# Side chains at the interface between a nanobody and a bacterial integron gene cassette protein

## The starting design and how it sits

The target is an integron gene cassette protein from Bacteria, and the sequence used may be one domain of it. The binder is a nanobody. Both the structures and the binding outcomes reported here come from computation; nothing was measured in a laboratory.

Target sequence: MTSAEWVEHAYPLQQVVVRLQGTRHSDREAIIDQLETVLARLRAGDVKGSSHDDDFGYSFTVVDASPGPSFFDSPAGQE

Starting binder sequence: DVQLVESGGGLVQPGGSLRLSCAASESFSRRRLLAWYRQGPGEQRELVAVINGNRRTYYADSVKGRFTISRDNAKNMVYLLMSNLRPEDTAVYYCNRGFSGPWGQGTQVTVSS

Structure prediction before any mutation:
């Protein structure tokens, strides 16, 4: 499949970015637990949101029709 | 699987208060999310409030400042304190662990003069 043929077939993309954060003193499980809240919000239809207390928190965004670039194209594929 | 039973609904005047309760048949994991949802007549079920294991909360904009979610892991209970109620808060209220079924029967809240 050529790159142009694939783009015509599969674009625009649906993209969801989730960021979770804690401090060096945060329990890893507590940082991960924030993902459950993000999942509940995403399934309820939120397309963006965030919540934090100092540097412990989360953010997320949804782009329903992204023209790209794909997260897996170089160099944008790192996150 | 944990069974969740909602209670505490009723008829209340605008500006009034209610406290909903959610009882679990088994212990909650202290790290699992617990949430309240509601479904108005002819509407889809929507997320109202969330509390995670670290007691951090989220509220839908329509209820922020008026509703408070809390949990008592020792009693396997989740609560929703609703204050300054409005007619648009009329709905069947459900508790759940994050949009996962099965859903309970819910508890009806009706806000009307």
């Amino acid at each position: 499949m050529t790159s142009a043929e694939w783009v015509e077939h599969a674009y625009p993309l649906q993209q969801v970015v989730v960021r979770l954060q804690g401090t060096r003193h945060s329990d890893r499980e507590a940082i991960i637990d924030q993902l459950e809240t993000v999942l509940a919000r995403l399934r309820a239809g939120d397309v963006k949101g965030s919540s934090h207390d100092d540097d412990f928190g989360y953010s997320f965004t949804v782009v329903d029709a992204s023209p790209g670039p794909s997260f897996f194209d170089s160099p944008a594929g790192q996150e | 699987d944990v069974q969740l039973v909602e209670s505490g609904g009723g008829l209340v005047q605008p500006g009034g208060s209610l406290r909903l309760s959610c009882a679990a048949s088994e212990s909650f994991s202290r790290r699992r999310l617990l949430a309240w949802y509601r479904q108005g007549p002819g509407e889809q079920r929507e997320l109202v409030a969330v509390i995670n294991g670290n007691r951090r909360t989220y509220y839908a904009d329509s209820v922020k400042g008026r509703f408070t979610i809390s949990r008592d892991n020792a009693k396997n209970m989740v609560y929703l304190l609703m204050s300054n109620l409005r007619p648009e808060d009329t709905a069947v209220y459900y508790c759940n662990r994050g949009f996962s079924g099965p859903w309970g029967q819910g508890t009806q809240v009706t806000v009307s003069s």

Residues are numbered sequentially along each chain, so binder positions do not follow an antibody numbering scheme.

In the starting model, the nanobody lay against a helical stretch of the target running from E29 to A44 and reached toward strand residues near F56. Binder R31, in CDR1, formed salt bridges with target D27 and D33 and packed against E29. Binder L33 contacted target E36 and T37, and its backbone hydrogen-bonded to E36. From CDR2, V50 and Y58 lay on target T37, Y58 also touched R41, N54 met A30, and R56 met F56. Framework residue L47 covered target A40, R41 and A44, while F99 in CDR3 rested on R43. This design was the first current lead.

## CDR loops around the target helix

The first mutant carried L33V + G98V. It was predicted to impair binding, so the starting design stayed the current lead. L33 had supplied a nonpolar contact to target E36 and T37, whereas G98 in CDR3 had no lasting contact. The mutant's placement was too uncertain to show what either valine did, and the contacts leave the loss unexplained.

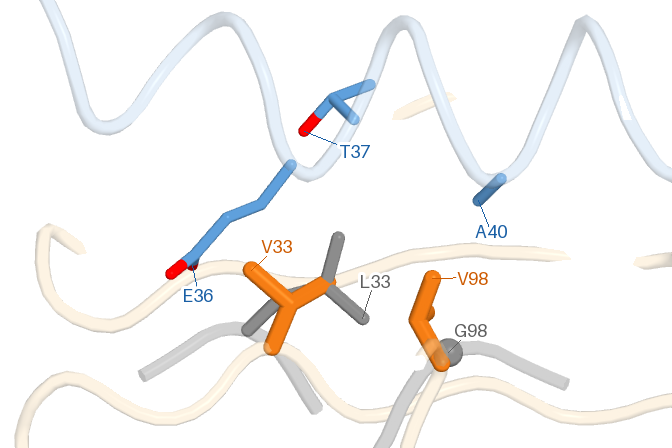
Close-up of L33V + G98V, with the old side chains in gray, the new ones in orange and target residues E36, T37 and A40 in blue. The close-ups each come from a single predicted structure, whose polar contacts are dashed; the text counts only contacts that most of the models share.

The second mutant combined G53A + G98V. Predicted binding was reduced, and the lead did not change. Neither glycine, one in CDR2 and one in CDR3, had been making a lasting contact with the target. Both changes add a nonpolar side chain, but without a trustworthy placement the model does not show where those side chains would go or why the result was poorer.

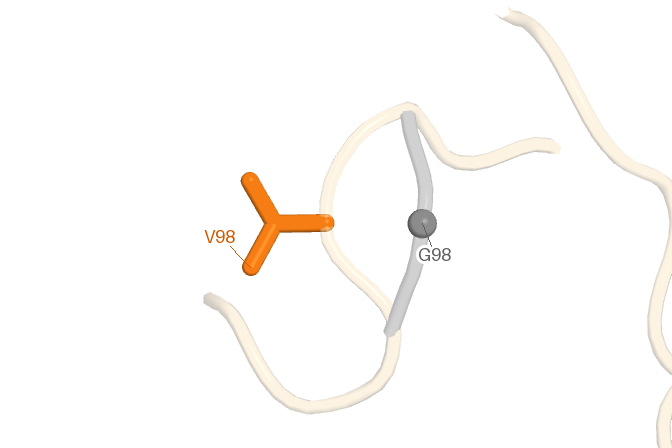
Close-up of G98V, laid onto the earlier design's pose, with no target residue close enough to be drawn.

The third mutant carried R55G + F99N. Predicted binding was essentially unchanged, and the starting design was kept. R55, in CDR2, had no lasting target contact before the change, and G55 had none after it. At the CDR3 position, N99 still rested on target R43, as F99 had. The preserved contact probably explains the similar result: here a small polar side chain could stand in for an aromatic ring.

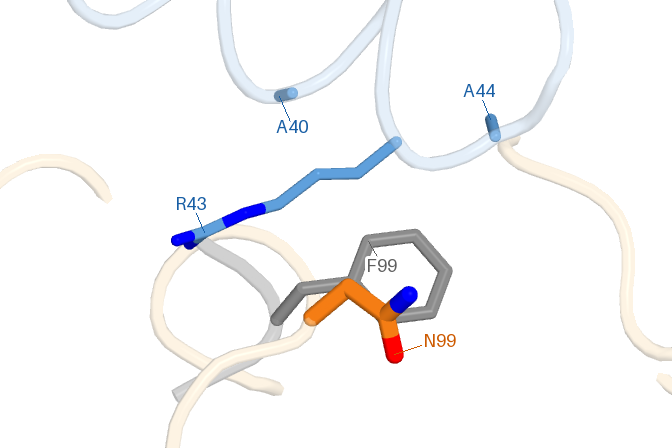
Close-up of F99N with target residues A40, R43 and A44.

The next mutant joined R32K + N52E + F99N. It was predicted to improve binding and became the current lead. In CDR1, R32 had only grazed target E36, while K32 formed a salt bridge with it. In CDR2, N52 had made slight contact with target T37, and E52 hydrogen-bonded to it. N99 now only brushed target R43. Binder R56 exchanged its packing on F56 for a hydrogen bond to Q34 and contact with target Y58, while V50 and N54 lost their packing on T37 and A30. The new polar contacts plausibly outweighed those losses, but the three changes were not separated.

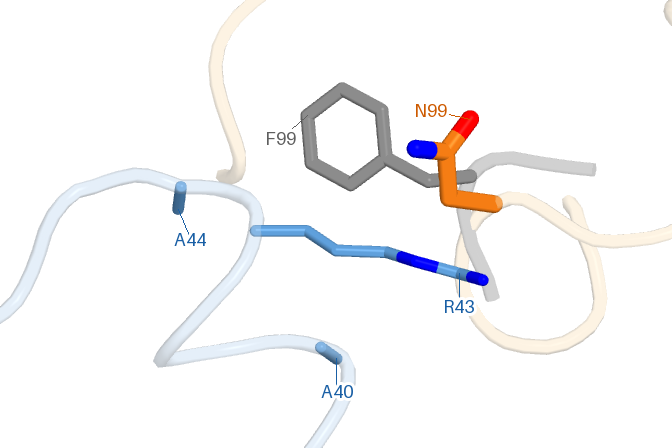
Close-up of F99N with target residues A40, R43 and A44.

## Polar and charged positions in CDR1 and CDR2

Against this lead, a mutant with V50T + E52V + N99W was tested. Predicted affinity was lower, so none of the three changes was carried forward. W99 did pack on target R43, but V52 made only slight contacts with D33, E36 and T37 in place of the hydrogen bond from E52 to T37. T50 touched T37 and A40 only lightly. The whole binder shifted, losing the backbone hydrogen bond from L33 to E36 and the one from R56 to Q34. Part of the loss may come from valine's side chain being unable to hydrogen-bond as glutamate's can.

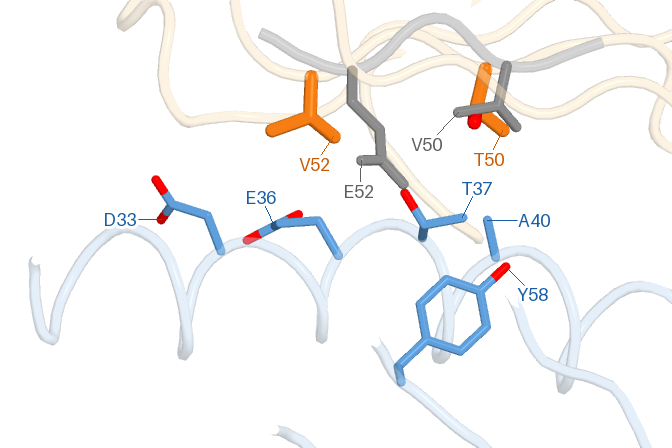
Close-up of E52V + V50T with target residues D33, E36, T37, A40 and Y58.

The following mutant carried K32R + E52F + R56H. Predicted binding was greatly reduced, and the lead stood. K32R preserved the positive charge facing target E36. E52F, however, replaced a charged side chain that hydrogen-bonded to T37 with a nonpolar ring, and R56H altered the residue that bonded to Q34 and lay on target Y58. Loss of polar contacts in CDR2 is a reasonable inference, although no reliable mutant pose was available to confirm it.

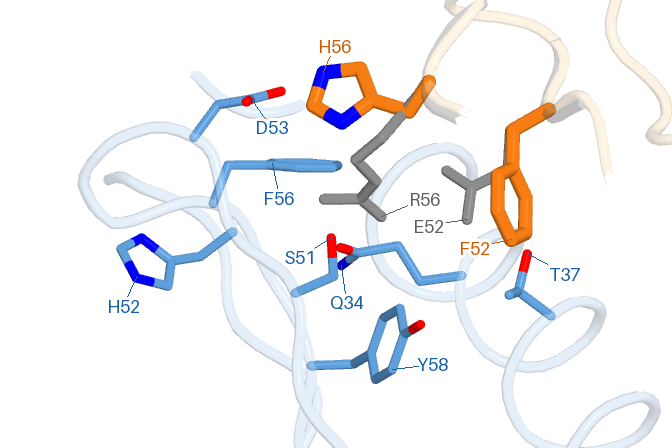
Close-up of R56H + E52F, laid onto the earlier design's pose, with target residues Q34, T37, S51, H52, D53, F56 and Y58.

R31L + R56K + Y58R came next. This mutant was predicted to impair binding severely, and the lead was retained. R31 had paired with target D27 and D33, and an uncharged leucine cannot replace those salt bridges, which probably contributed to the drop. In CDR2, R56K kept a positive charge, while Y58R replaced a tyrosine that packed on target R41 and hydrogen-bonded to D46. The prediction did not settle on a dependable arrangement for the new side chains.

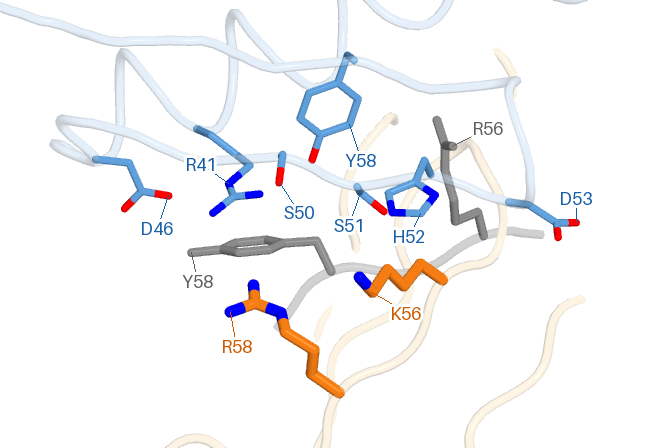
Close-up of R56K + Y58R with target residues R41, D46, S50, S51, H52, D53 and Y58.

Another mutant combined L33K + N54M. Its predicted affinity was far lower, leaving the current lead in place. L33 packed on target E36 and also bonded to it through its backbone; N54, in CDR2, only skimmed F56. Lysine would bring a positive charge toward an acidic residue, so simple charge repulsion with E36 does not account for the result. The earlier contacts offer no clear explanation, and the mutant's own were unresolved.

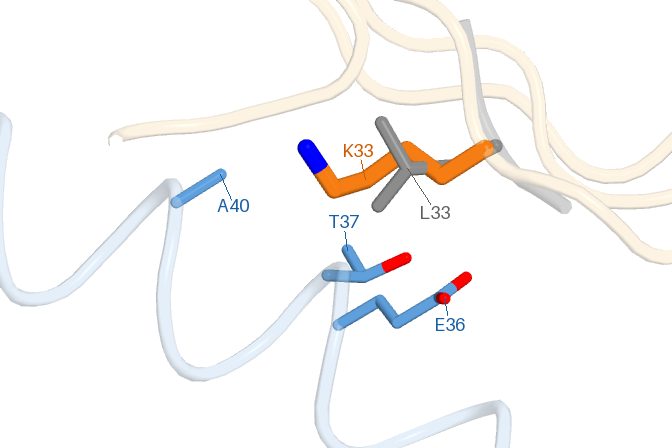
Close-up of L33K, laid onto the earlier design's pose, with target residues E36, T37 and A40.

The K32Y + Y58E mutant paired a CDR1 change with one in CDR2. Predicted binding fell sharply, and both original residues were kept. K32 had formed a salt bridge with target E36, which a neutral tyrosine cannot do; that loss is a likely contributor. Y58 had packed on target R41 and hydrogen-bonded to D46. The model could not place this mutant with confidence, so the two effects remain entangled.

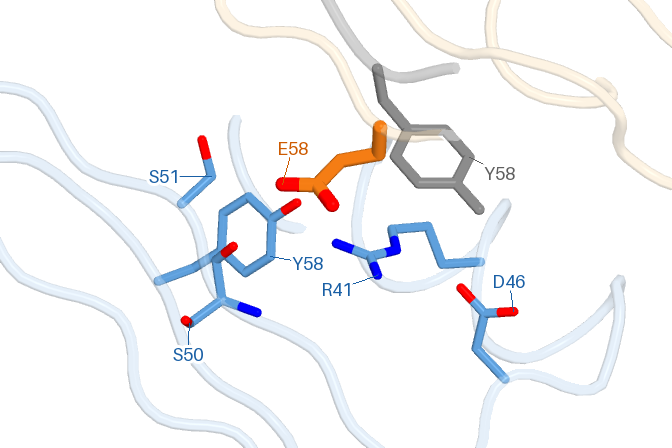
Close-up of Y58E with target residues R41, D46, S50, S51 and Y58.

## CDR2 against the target strands

A mutant with K32R + R56H + N99Y followed. It was predicted to impair binding by a wide margin, and the lead was unchanged. K32R again conserved charge in CDR1, and N99 had only lightly touched target R43. R56 had more to lose, since it hydrogen-bonded to Q34 and packed on target Y58. Histidine is shorter than arginine and may not have reached the same partners, but the uncertain pose leaves this as an inference.

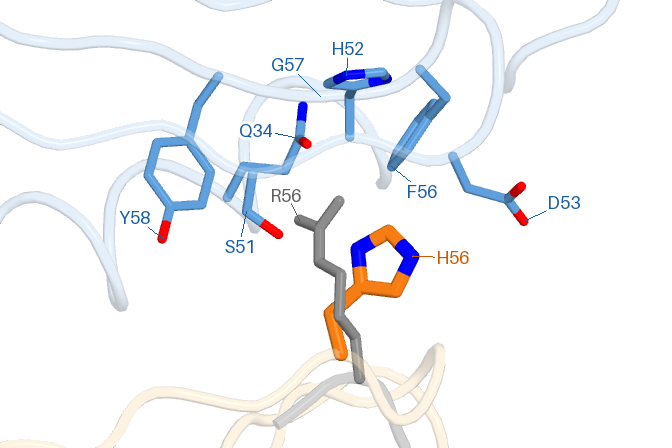
Close-up of R56H with target residues Q34, S51, H52, D53, F56, G57 and Y58.

V50N + R56Q changed two CDR2 positions. Predicted binding was much reduced, so V50 and R56 remained in the lead. V50 had a light nonpolar contact with target T37, while R56 bonded to Q34 and lay against Y58. Glutamine can still hydrogen-bond, but it is shorter than arginine and uncharged, which may have weakened this part of the interface. No firm contacts could be assigned to the mutant.

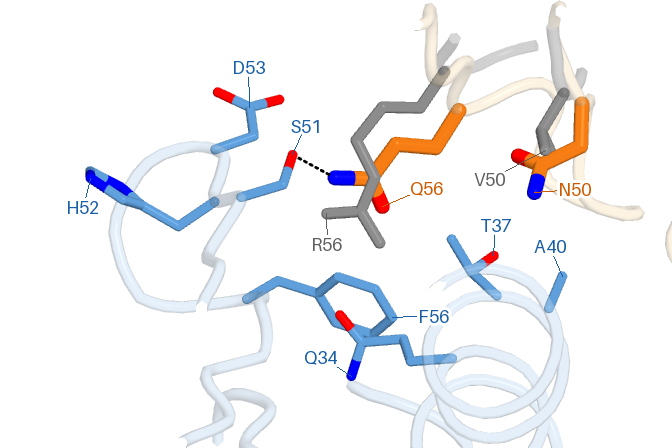
Close-up of R56Q + V50N with target residues Q34, T37, A40, S51, H52, D53 and F56.

The next mutant carried N54D + N99L. Predicted affinity dropped severely, and neither change was adopted. Both asparagines had made only slight contacts, N54 with target F56 and N99 with target R43. Contacts this small do not explain so large a loss, and the mutant model was too uncertain to reveal another cause.

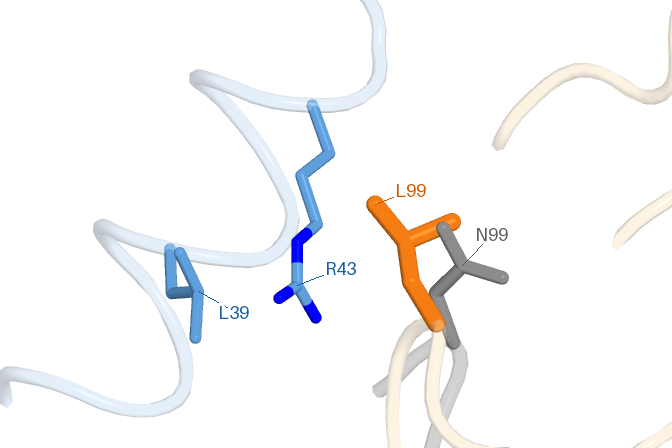
Close-up of N99L, laid onto the earlier design's pose, with target residues L39 and R43.

L33F + R56K + Y58H altered CDR1 and CDR2 together. The mutant was predicted to bind far less well, and the lead was kept. L33 had packed on target E36, R56 had reached Q34 and Y58, and the binder's own Y58 had contacted R41 and D46. Lysine retained arginine's positive charge, so loss of charge at position 56 cannot be the reason. With three contacting residues changed and no secure pose, the cause stayed open.

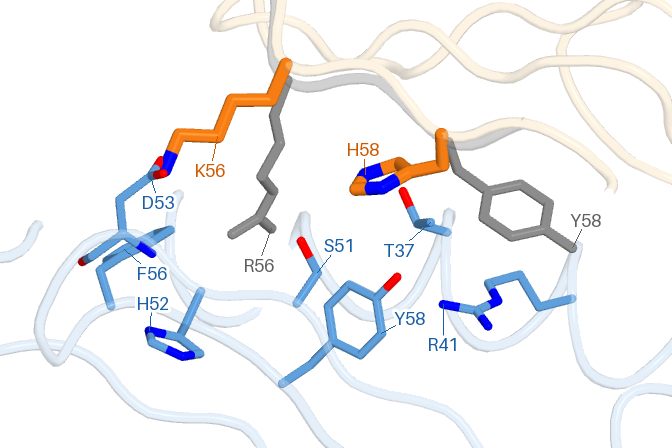
Close-up of R56K + Y58H, laid onto the earlier design's pose, with target residues T37, R41, S51, H52, D53, F56 and Y58.

## Arginines facing acidic and polar residues

R31I + R56N replaced an arginine in each of two loops. Predicted binding was strongly reduced, and the lead remained as before. R31 had formed salt bridges with target D27 and D33, while R56 had hydrogen-bonded to Q34. Isoleucine and asparagine are both uncharged, so loss of the salt bridges from R31 is a plausible part of the result. The replacement contacts could not be determined reliably.

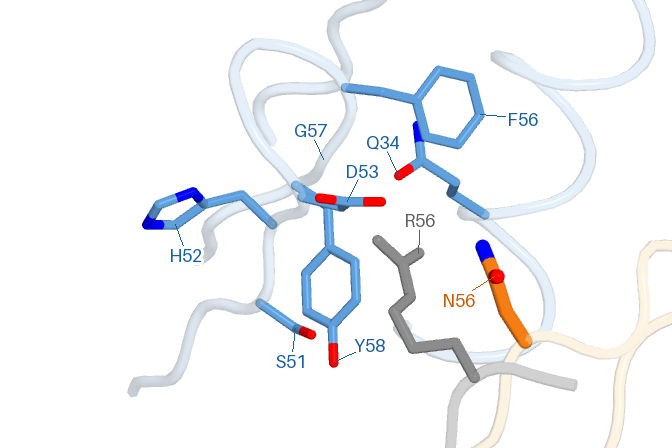
Close-up of R56N with target residues Q34, S51, H52, D53, F56, G57 and Y58.

The mutant R31I + K32R + R56H redistributed charge within CDR1 and changed CDR2. Predicted binding was reduced, and the lead did not change. I31 had no lasting target contact, but R32 took over the salt bridges to D27 and D33 and packed on E29. H56 made only passing contact with S51, D53 and F56, and the binder's position shifted, breaking the backbone hydrogen bond from L33 to E36. Weaker contacts from position 56 may have offset what R32 recovered.

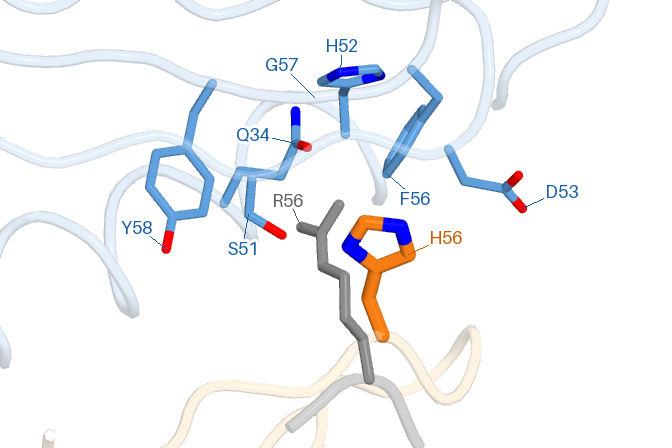
Close-up of R56H with target residues Q34, S51, H52, D53, F56, G57 and Y58.

## CDR1 and CDR3 along the acidic helix

L33V + G98V was tested again, now on the lead containing K32, E52 and N99. It was predicted to improve binding greatly and became the current lead. V33 still packed on target E36, and V98 covered E36 and A40, where G98 had made only slight contacts. N99 gained a hydrogen bond to the backbone of E36 and packed on L39. R31 exchanged its salt bridge with D27 for one with E29, while K32 lost its salt bridge with E36. The added nonpolar contact from V98 probably helped. The same pair had done poorly on the starting design, so its effect depended on the surrounding sequence.

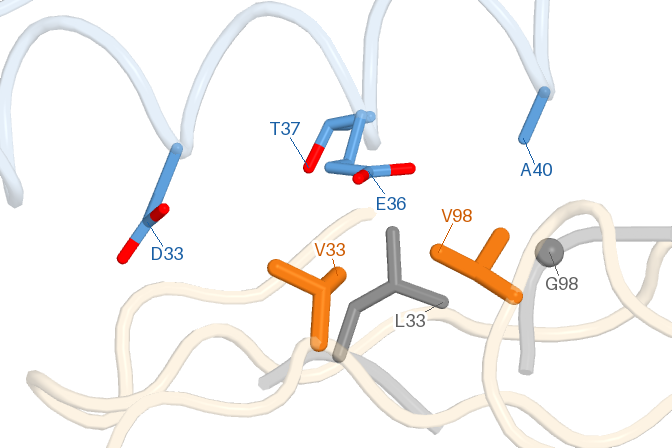
Close-up of L33V + G98V with target residues D33, E36, T37 and A40.

K32R + G53A was then made on that lead. Predicted affinity was higher, and this mutant became the current lead. K32 had no lasting target contact at this stage; R32 formed salt bridges with D27 and D33 and packed on E29 and D33. R31 gave up its salt bridges with E29 and D33, so R32 largely took over its role. A53 touched D33 only slightly. The new salt bridges offer a likely reason for the gain, although the contribution of A53 was not isolated.

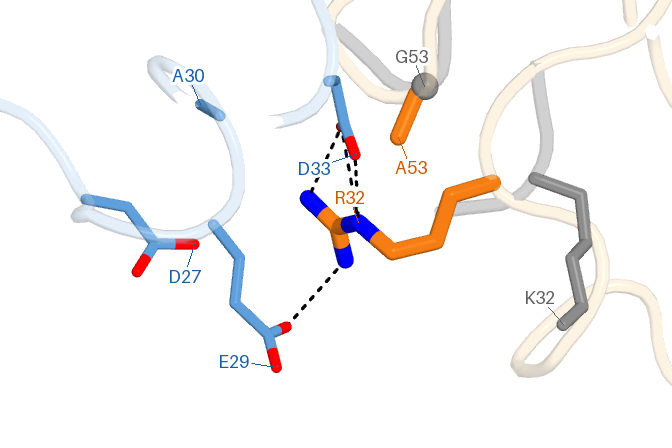
Close-up of K32R + G53A with target residues D27, E29, A30 and D33.

## The complete interface

This last mutant was the overall best, with predicted binding far better than that of the starting design. Relative to that design it carried L33V + N52E + G53A + G98V + F99N; position 32 had returned to arginine.

Final binder sequence: DVQLVESGGGLVQPGGSLRLSCAASESFSRRRVLAWYRQGPGEQRELVAVIEANRRTYYADSVKGRFTISRDNAKNMVYLLMSNLRPEDTAVYYCNRVNSGPWGQGTQVTVSS

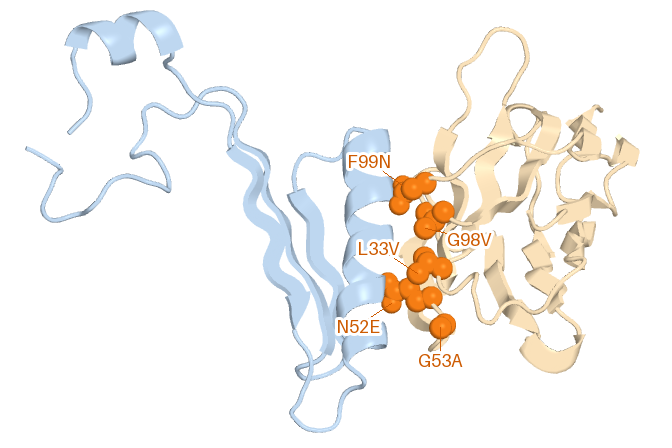
The whole final complex, with the target in pale blue, the binder in pale orange, and the side chains that differ from the start as orange spheres.

## What this target wants from a binder

The predictions favor a positive charge in CDR1 facing target D27, E29 and D33. R32 filled that role in the best design, after R31 had done so earlier. Uncharged replacements at 31 or 32 appeared only in mutants that lost predicted binding, always alongside other changes.

Beside that charge, the helix favored compact nonpolar contacts. V33 packed on target D33 and E36, and V98 packed on E36. Yet this valine pair helped only after positions 32, 52 and 99 had changed, so it should be judged in context. Lysine and phenylalanine at 33 occurred only in losing combinations.

In CDR2, E52 hydrogen-bonded to target T37 and packed on Q34; phenylalanine and valine there accompanied losses. R56 was the broadest polar anchor, reaching Q34, S51 and D53 and packing on F56. Histidine, lysine, glutamine and asparagine at 56 all came with poorer predictions, including lysine, which kept the charge. Y58 packed on target R41, and its arginine, glutamate and histidine replacements also fared badly. V50, which packed on T37, is best left nonpolar on present evidence.

In CDR3, N99 hydrogen-bonded to E36 and to the backbone of E36 and A40. Tryptophan, tyrosine and leucine there belonged to losing mutants, so a small polar residue is the better-supported choice.

The predictions therefore advise against giving up R56 or Y58, removing the CDR1 positive charge, or placing a bulky nonpolar residue at 99. Because every mutant combined changes, these remain preferences to test, not isolated effects.